# Antibody Fv against a Thermoplasmata nucleotidyltransferase

The target is a nucleotidyltransferase from Thermoplasmata archaeon HGW-Thermoplasmata-1.

Target sequence: MDTHALIKIKEFKKELEDANVDPDRVVFFGSRTTDNYRDDSDIDLLVVSKKFRGVNVLKRGVMLYKHWNLDYPVDFICLTPEEFNERKNRFSIVSEALVAGVVV

Starting Fv, numbered sequentially along each chain: VH: EVQLQESGPSLVKPSQTLSLTCSVTGVSIQSNRWNWIRKFPGNKFEYMGYIEDEESTDYNPSLKSRISFTRDTSKNQFYLKLNSVTTEDTATYYCAIIRRFIWGAGTTVTVSS VL: DVVMTQSPVSLPVSLGDQASISCRSSQSLLNIRGILEFHWFLQKPGQSPKLLIYKLLVRVSGVPDRFSGSGSGTDFTFKISRVEAEDLGVYFCFQDLNGLATFGGGTKLEIK

Here is the predicted structure of the unmutated complex.
Amino acid sequence: MDTHALIKIKEFKKELEDANVDPDRVVFFGSRTTDNYRDDSDIDLLVVSKKFRGVNVLKRGVMLYKHWNLDYPVDFICLTPEEFNERKNRFSIVSEALVAGVVV
Amino acid sequence: EVQLQESGPSLVKPSQTLSLTCSVTGVSIQSNRWNWIRKFPGNKFEYMGYIEDEESTDYNPSLKSRISFTRDTSKNQFYLKLNSVTTEDTATYYCAIIRRFIWGAGTTVTVSS
Amino acid sequence: DVVMTQSPVSLPVSLGDQASISCRSSQSLLNIRGILEFHWFLQKPGQSPKLLIYKLLVRVSGVPDRFSGSGSGTDFTFKISRVEAEDLGVYFCFQDLNGLATFGGGTKLEIK
Repeated sequence: MDTHALIKIKEFKKELEDANVDPDRVVFFGSRTTDNYRDDSDIDLLVVSKKFRGVNVLKRGVMLYKHWNLDYPVDFICLTPEEFNERKNRFSIVSEALVAGVVV
Repeated sequence: EVQLQESGPSLVKPSQTLSLTCSVTGVSIQSNRWNWIRKFPGNKFEYMGYIEDEESTDYNPSLKSRISFTRDTSKNQFYLKLNSVTTEDTATYYCAIIRRFIWGAGTTVTVSS
Repeated sequence: DVVMTQSPVSLPVSLGDQASISCRSSQSLLNIRGILEFHWFLQKPGQSPKLLIYKLLVRVSGVPDRFSGSGSGTDFTFKISRVEAEDLGVYFCFQDLNGLATFGGGTKLEIK
């Protein structure tokens, strides 16, 4: 587990809350939640918010990146609550994140 | 705090082997994908390939027959060898962590008789 | 191998003008998470490359908001809304999907 990344993610979640991004859920997943990761591995985050409704999938991440320190590479998967609920019950990146990830 | 520094000859004769060293500070060599990139006169970049360890390397197909990468974990260094150089290998050579966009300052190598 | 085709090769502008640079990839740059692994950087003479736009849309910290990226699929555009003297140099697109990076041929931004 990359505990330094987890600290940064907790700070990030608070900044999203303060900026009214209204994150229903933030899940830290991928290689940095294991013992086997590279220093240049992406931090993988699943962010669920009703604020993504009506927003183009590629532009959802822009709402988040301005709150992120780009010293660490990151991939955001940004879902509405409806999209999250639909995907959590199937073989998907979402179900994998829920099984192996850390809710922040 | 992470720094990369290239070193090696500035002049190499045609048909010889070019050998370059990248010295790394601020992070362990063992935990990264390490890249070599070169820039030709005329502002053209060419990605040369990467090393993670001796068994996890990948080379640009155009260079594969004459290039090799190695590393030395005790010195926190990684290396490029390019065999049978010609004047077309004249370039500025960079070592880098591409995913974090951290580059060395570059070292200019001229291939000339 | 992914070919990145960048145009124009040279872009003369007056200060205060908008500048627009095009880049096209030979194949999709979407990773398995639906994120485009497509980026823009600047190199000035005697300096190391400086990342400007990350993952299509994200300005790197310290990069002015007059710089922006856009695009979809395989067609990408970089814009400077009002060119300043400090913006001169050679702009490059690149991709790093699936291990081996490839670069556009560069666009030299210069004053008329």

All structures and binding outcomes here come from prediction, not measurement.

## 1. VL L57Q

The first candidate replaces Leu57 in CDR-L2 with polar glutamine. The starting design cannot be placed reliably on the target, so the leucine's contacts are unknown.

Flag on VL L57Q: predicted affinity loss. The candidate cannot be placed either, leaving no contacts to explain the result. Leu57 stays.

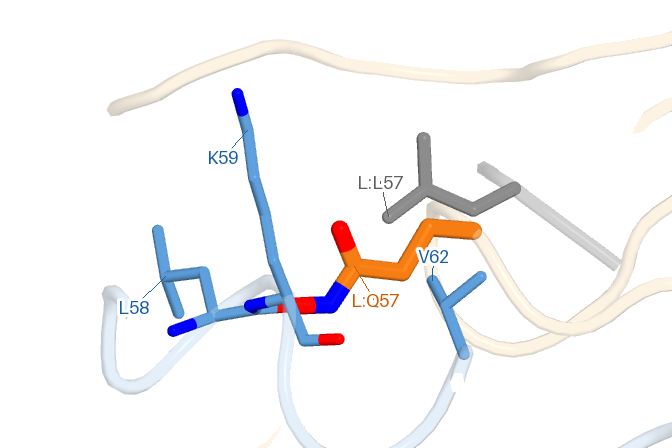
VL L57Q near target Leu58, Lys59 and Val62, with the old side chain gray, the new one orange and target residues blue. Throughout, dashed lines are the polar contacts of just the one model drawn; the text counts only contacts that most of the models share.

## 2. VL S61F

Ser61 in CDR-L2, also without known contacts, becomes a bulky phenylalanine.

In the S61F variant, the binder's predicted hold on the target is weaker. Its placement remains uncertain, so the cause is unclear. Ser61 stays.

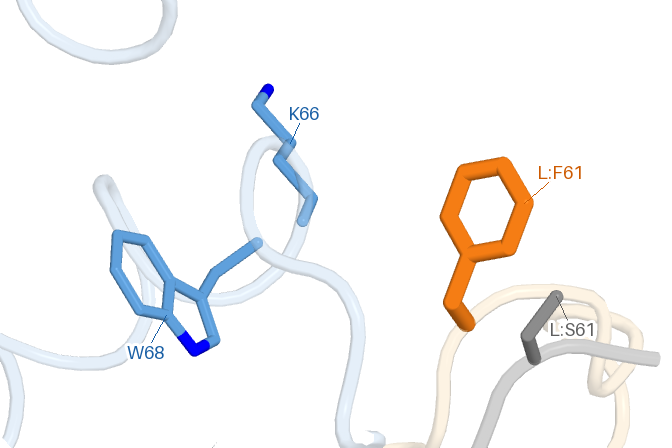
VL S61F near target Lys66 and Trp68.

## 3. VL E37R

This mutation reverses the charge of Glu37 in CDR-L1, which has no assignable partner.

Predicted effect on affinity, VL E37R: beneficial. The Fv now has a defined position, with Arg37 forming a salt bridge to Asp42 in a target loop. A positive side chain probably suits this acidic surface, which would repel glutamate. The candidate becomes the parent sequence.

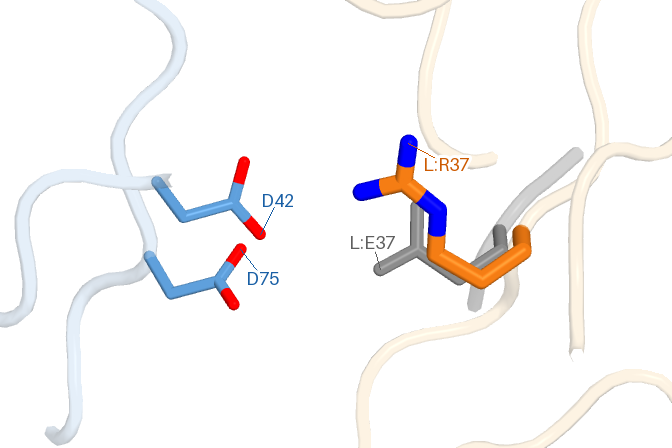
VL E37R with target Asp42 and Asp75.

## 4. VH E52D

Glu52 in CDR-H2 is shortened to aspartate. In the parent sequence it lies against target Arg38 and forms a salt bridge with it.

Flag on VH E52D: predicted affinity loss. The model no longer settles on a binding position. Aspartate has the same charge but one carbon less, so reach may be the problem. Glu52 stays.

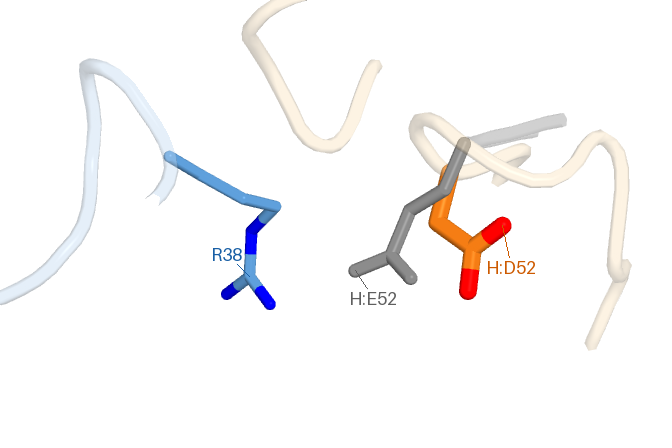
VH E52D with target Arg38.

## 5. VH R100K and VL R33K

Two arginines become lysines. VH Arg100 in CDR-H3 pairs with target Asp39 and rests against Asp40 and Tyr72. VL Arg33 in CDR-L1 pairs with target Asp44 and also touches Ile93.

In this double variant, the binder's predicted hold on the target is much stronger. VH Lys100 keeps the Asp39 salt bridge, adds a hydrogen bond to that residue's backbone, and touches target Asp40 and Pro73. VL Lys33 bridges target Asp42, Asp44 and Asp75 and contacts Ile77 and Ile93. VH Asn32 and VH Arg33 also gain contacts with the target loop.

Lysine's compact charged tip may fit better among clustered carboxylates, though neither mutation can be credited alone. Both enter the parent sequence.

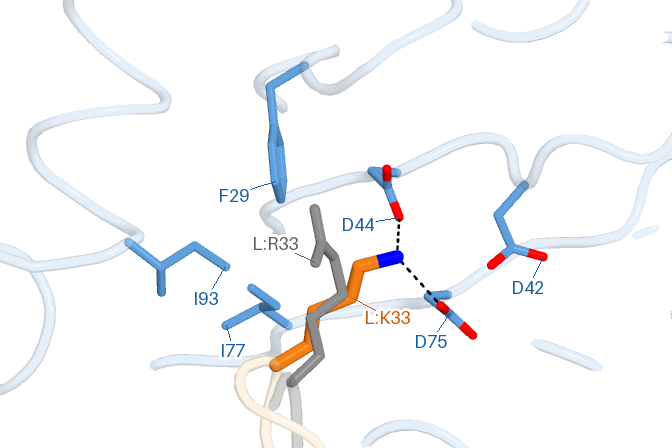
VL R33K with target Asp42, Asp44, Asp75, Ile77 and Ile93.

## 6. VH R99Y and VL L57N

VH Arg99 in CDR-H3, which forms a salt bridge with target Asp42, becomes tyrosine. VL Leu57, now resting on Leu58, Lys59 and Val62 of a target helix, becomes asparagine.

Predicted effect on affinity, R99Y with L57N: strongly detrimental. The candidate has no dependable binding position. Losing the charge, the hydrophobic contact or both could be responsible, and the earlier L57Q result fits a preference for a nonpolar residue on that helix. Neither mutation is kept.

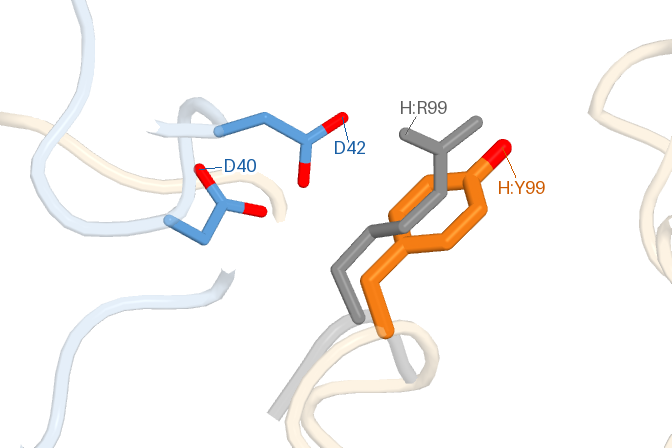
VH R99Y laid onto the parent's pose, with target Asp40 and Asp42.

## 7. VH R33Q

Arg33 in CDR-H1 becomes neutral glutamine. The arginine lies against target Arg38 despite their like charges, and its backbone hydrogen-bonds to target Asp40.

Flag on VH R33Q: predicted affinity loss. Gln33 keeps both contacts, but VH Glu52 loses its salt bridge to target Arg38, and VH Arg99 now sits near that positive residue. Arg33 may help organize the surrounding charges, and it stays.

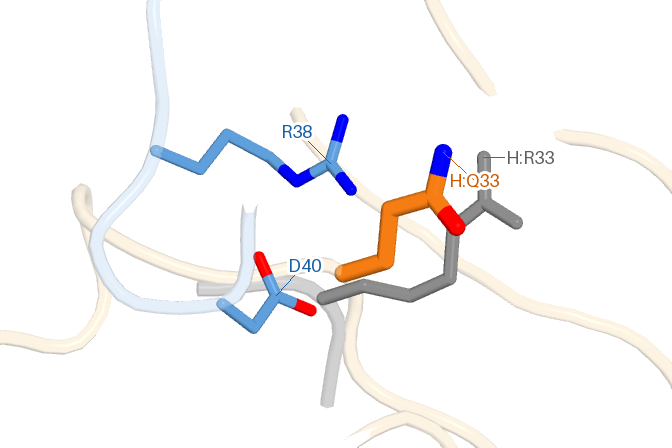
VH R33Q with target Arg38 and Asp40.

## 8. VL K55R

Lys55 in CDR-L2 becomes arginine. The lysine forms a salt bridge with Asp75 on a target strand and hydrogen-bonds to target Tyr65 and the Val74 backbone.

In the K55R variant, the binder's predicted hold on the target is weaker. Arg55 makes the same contacts, but VL Leu36 comes away from target Leu58. The larger head group may disturb nearby packing. Lys55 stays.

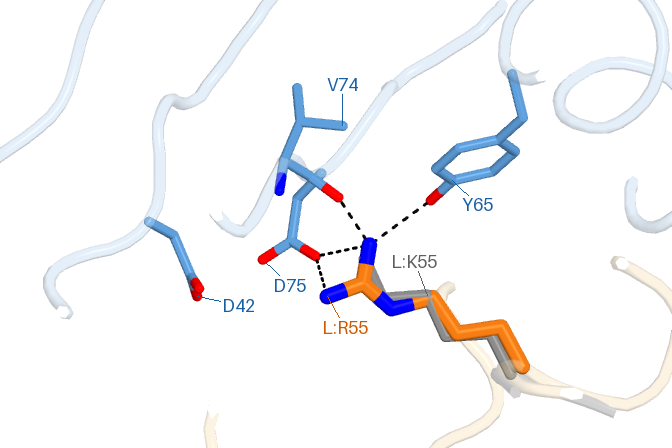
VL K55R with target Asp42, Tyr65, Val74 and Asp75.

## 9. VH N32I

Asn32 in CDR-H1, which touches target Asp40 and hydrogen-bonds to its backbone, becomes isoleucine.

Effect on affinity, VH N32I: none expected. Ile32 gives up the hydrogen bond but lies against both Asp39 and Asp40 of the target, which may be a roughly even trade. The parent sequence keeps Asn32.

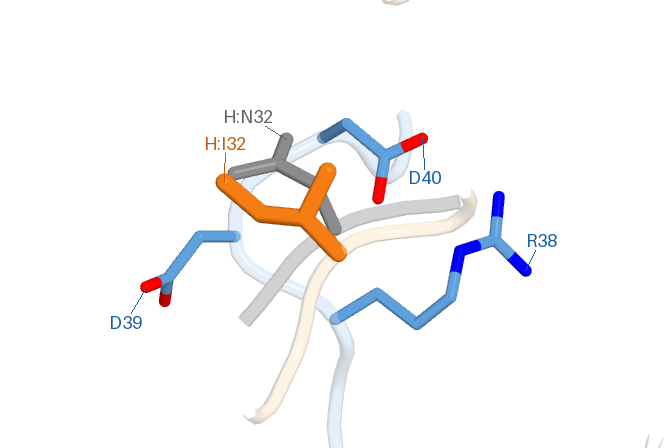
VH N32I with target Arg38, Asp39 and Asp40.

## 10. VH R99K

Arg99 in CDR-H3, the salt-bridge partner of target Asp42, becomes lysine.

Flag on VH R99K: predicted affinity gain. Lys99 preserves the bridge and adds contact with target Asp40, although VH Lys100 loses its hydrogen bond to the target Asp39 backbone. The slimmer side chain probably fits the loop better while still supplying a positive charge. This candidate is the new parent sequence.

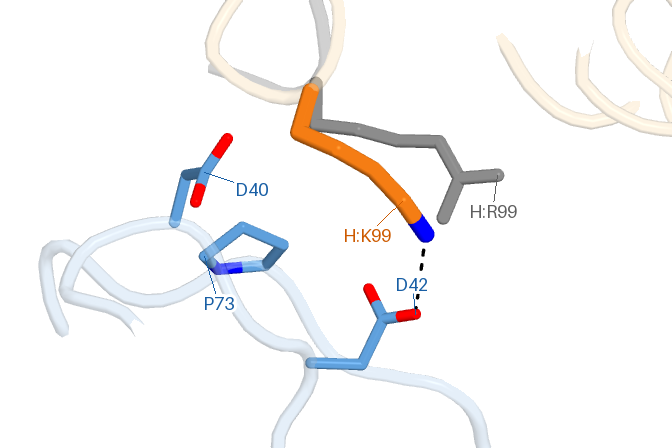
VH R99K with target Asp40, Asp42 and Pro73.

## 11. VH S31P and VH K99S

Ser31 in CDR-H1, which shares a backbone-to-backbone hydrogen bond with target Asp39, becomes proline. Lys99, which touches target Asp40 and pairs with Asp42, becomes serine.

In this double variant, the binder's predicted hold on the target is weaker. Pro31 keeps the backbone bond and touches target Arg38, while VH Glu52 stops packing against that residue. Ser99 hydrogen-bonds to target Asp40 but loses the Asp42 bridge. The missing charge is a plausible cause, though proline may contribute. Both mutations are dropped.

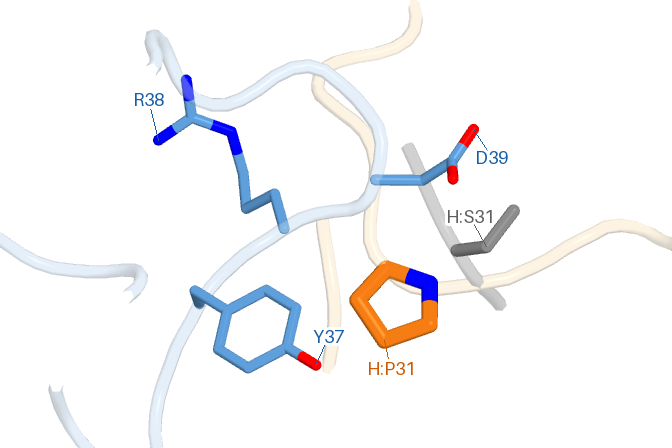
VH S31P with target Tyr37, Arg38 and Asp39.

## 12. VL L56A and VL L97Y

Leu56 in CDR-L2, which only grazes target Leu58, becomes alanine. Leu97 in CDR-L3, with no consistent target contact, becomes tyrosine.

Predicted effect on affinity, L56A with L97Y: detrimental. Neither new residue reliably reaches the target. The contacts explain little here, and a change in the antibody's own loop packing is only a possibility. Both leucines stay.

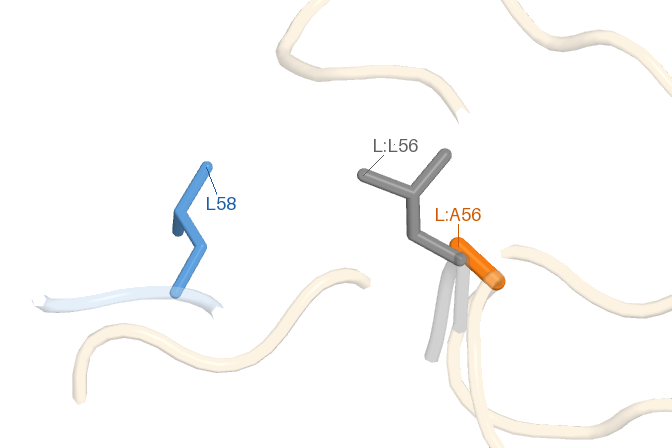
VL L56A near target Leu58.

## 13. VH E52D

The aspartate mutation in CDR-H2 returns on the current parent sequence, where Glu52 still lies against target Arg38 and pairs with it.

Flag on VH E52D: predicted affinity loss. Asp52 makes no lasting target contact. VH Asp53 now touches target Arg38, and VH Lys99 comes off target Asp40. Glutamate's extra length again appears to matter, and Glu52 stays.

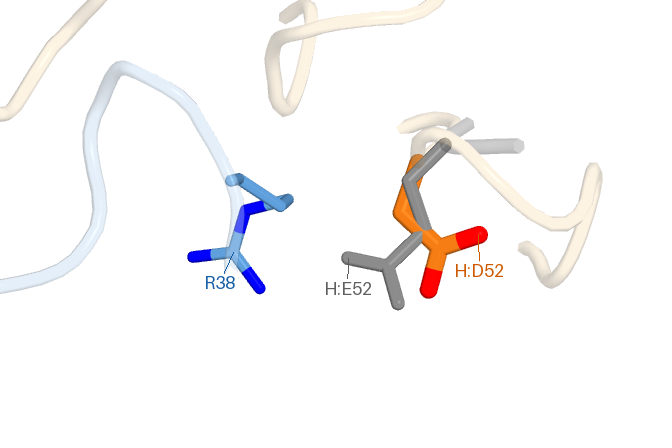
VH E52D with target Arg38.

## 14. VL R37Q and VL K55H

Arg37 becomes glutamine and Lys55 becomes histidine. Both currently form salt bridges with target Asp75, and Lys55 also hydrogen-bonds to target Tyr65 and the Val74 backbone.

In this double variant, the binder's predicted hold on the target is weaker. Gln37 loses steady contact, His55 keeps only the Tyr65 bond, and VL Leu36 leaves target Leu58. Removing two positive partners from Asp75 is the likely cost, though their shares cannot be separated. Neither mutation is kept.

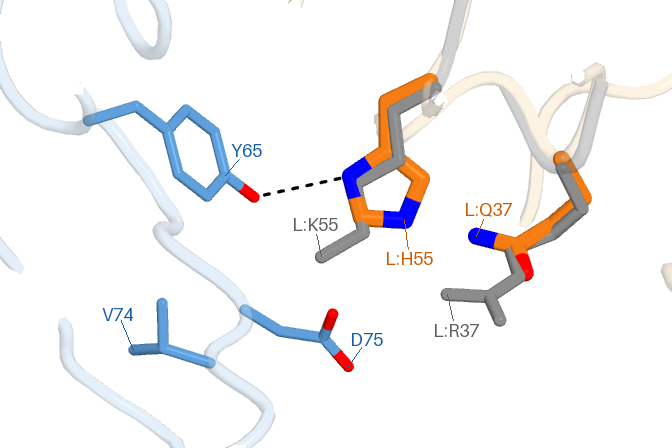
VL R37Q and VL K55H with target Tyr65, Val74 and Asp75.

## 15. VH D53N

Asp53 in CDR-H2, which makes no regular target contact, becomes neutral asparagine.

Effect on affinity, VH D53N: none expected. Asn53 also stays clear of the target, which probably explains the tolerance, although VH Lys99 loses contact with target Asp40. The parent sequence keeps Asp53.

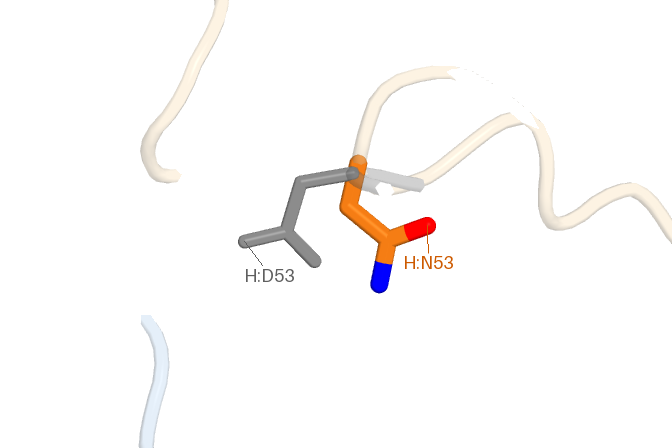
VH D53N, with no target residue close enough to draw.

## 16. VH R33D

This mutation reverses the charge of Arg33 in CDR-H1, which lies against target Arg38 and bonds to target Asp40 through its backbone.

Flag on VH R33D: large predicted affinity loss. Asp33 gains a salt bridge with target Arg38 but puts negative charge beside Asp40. VH Ile97 and VH Lys99 both lose contact with Asp40, and the bridge from Lys99 to target Asp42 breaks. Together with R33Q, this suggests that the loop's overall acidity matters more than its one arginine. Arg33 stays.

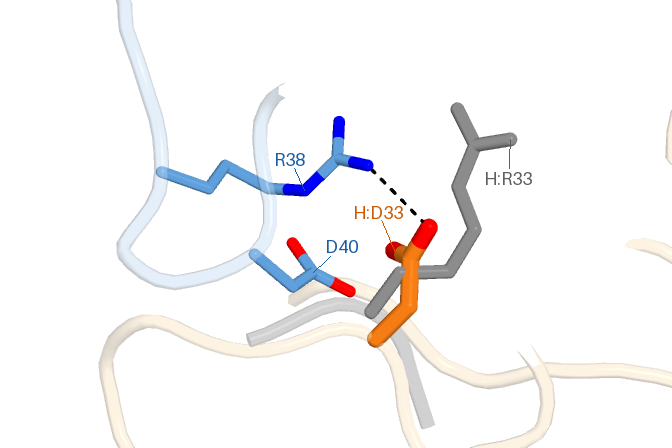
VH R33D with target Arg38 and Asp40.

## Final design

The best design is candidate 10, carrying VH R99K, VH R100K, VL R33K and VL E37R. It has a confidently modelled interface and is predicted to bind far better than the start.

Final sequence: VH: EVQLQESGPSLVKPSQTLSLTCSVTGVSIQSNRWNWIRKFPGNKFEYMGYIEDEESTDYNPSLKSRISFTRDTSKNQFYLKLNSVTTEDTATYYCAIIKKFIWGAGTTVTVSS VL: DVVMTQSPVSLPVSLGDQASISCRSSQSLLNIKGILRFHWFLQKPGQSPKLLIYKLLVRVSGVPDRFSGSGSGTDFTFKISRVEAEDLGVYFCFQDLNGLATFGGGTKLEIK

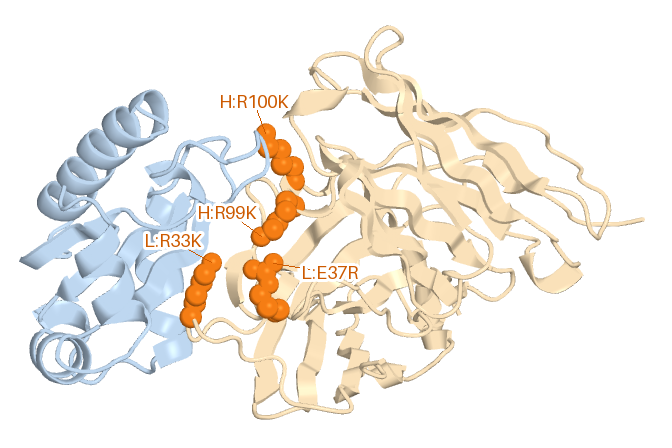
The whole final complex, with the target pale blue, the binder pale orange and the side chains that differ from the start as orange spheres.

## What the target wants from a binder

The predictions favor positive side chains facing the target's aspartates. On the target loop, VH Lys99 pairs with Asp42 and VH Lys100 with Asp39. On the target strands, VL Lys33 pairs with Asp44 and Asp75, and VL Arg37 and VL Lys55 also engage Asp75. Lysine is favored over arginine at VH 99 and VL 55, and as a joint change at VH 100 and VL 33.

At target Arg38, the models prefer the reach of VH Glu52, with arginine kept at VH 33. On the target helix, they favor nonpolar contact: VL Leu36 and Leu57 cover the patch around target Leu58, while VL Tyr54 and Val58 rest on target Tyr65. VH 32 and VH 53 each tolerate the one substitution tried.

The predictions argue against shortening VH Glu52, making VL 57 polar, removing the positive partners of target Asp42 and Asp75, and placing an acid at VH 33, even when it gains a salt bridge.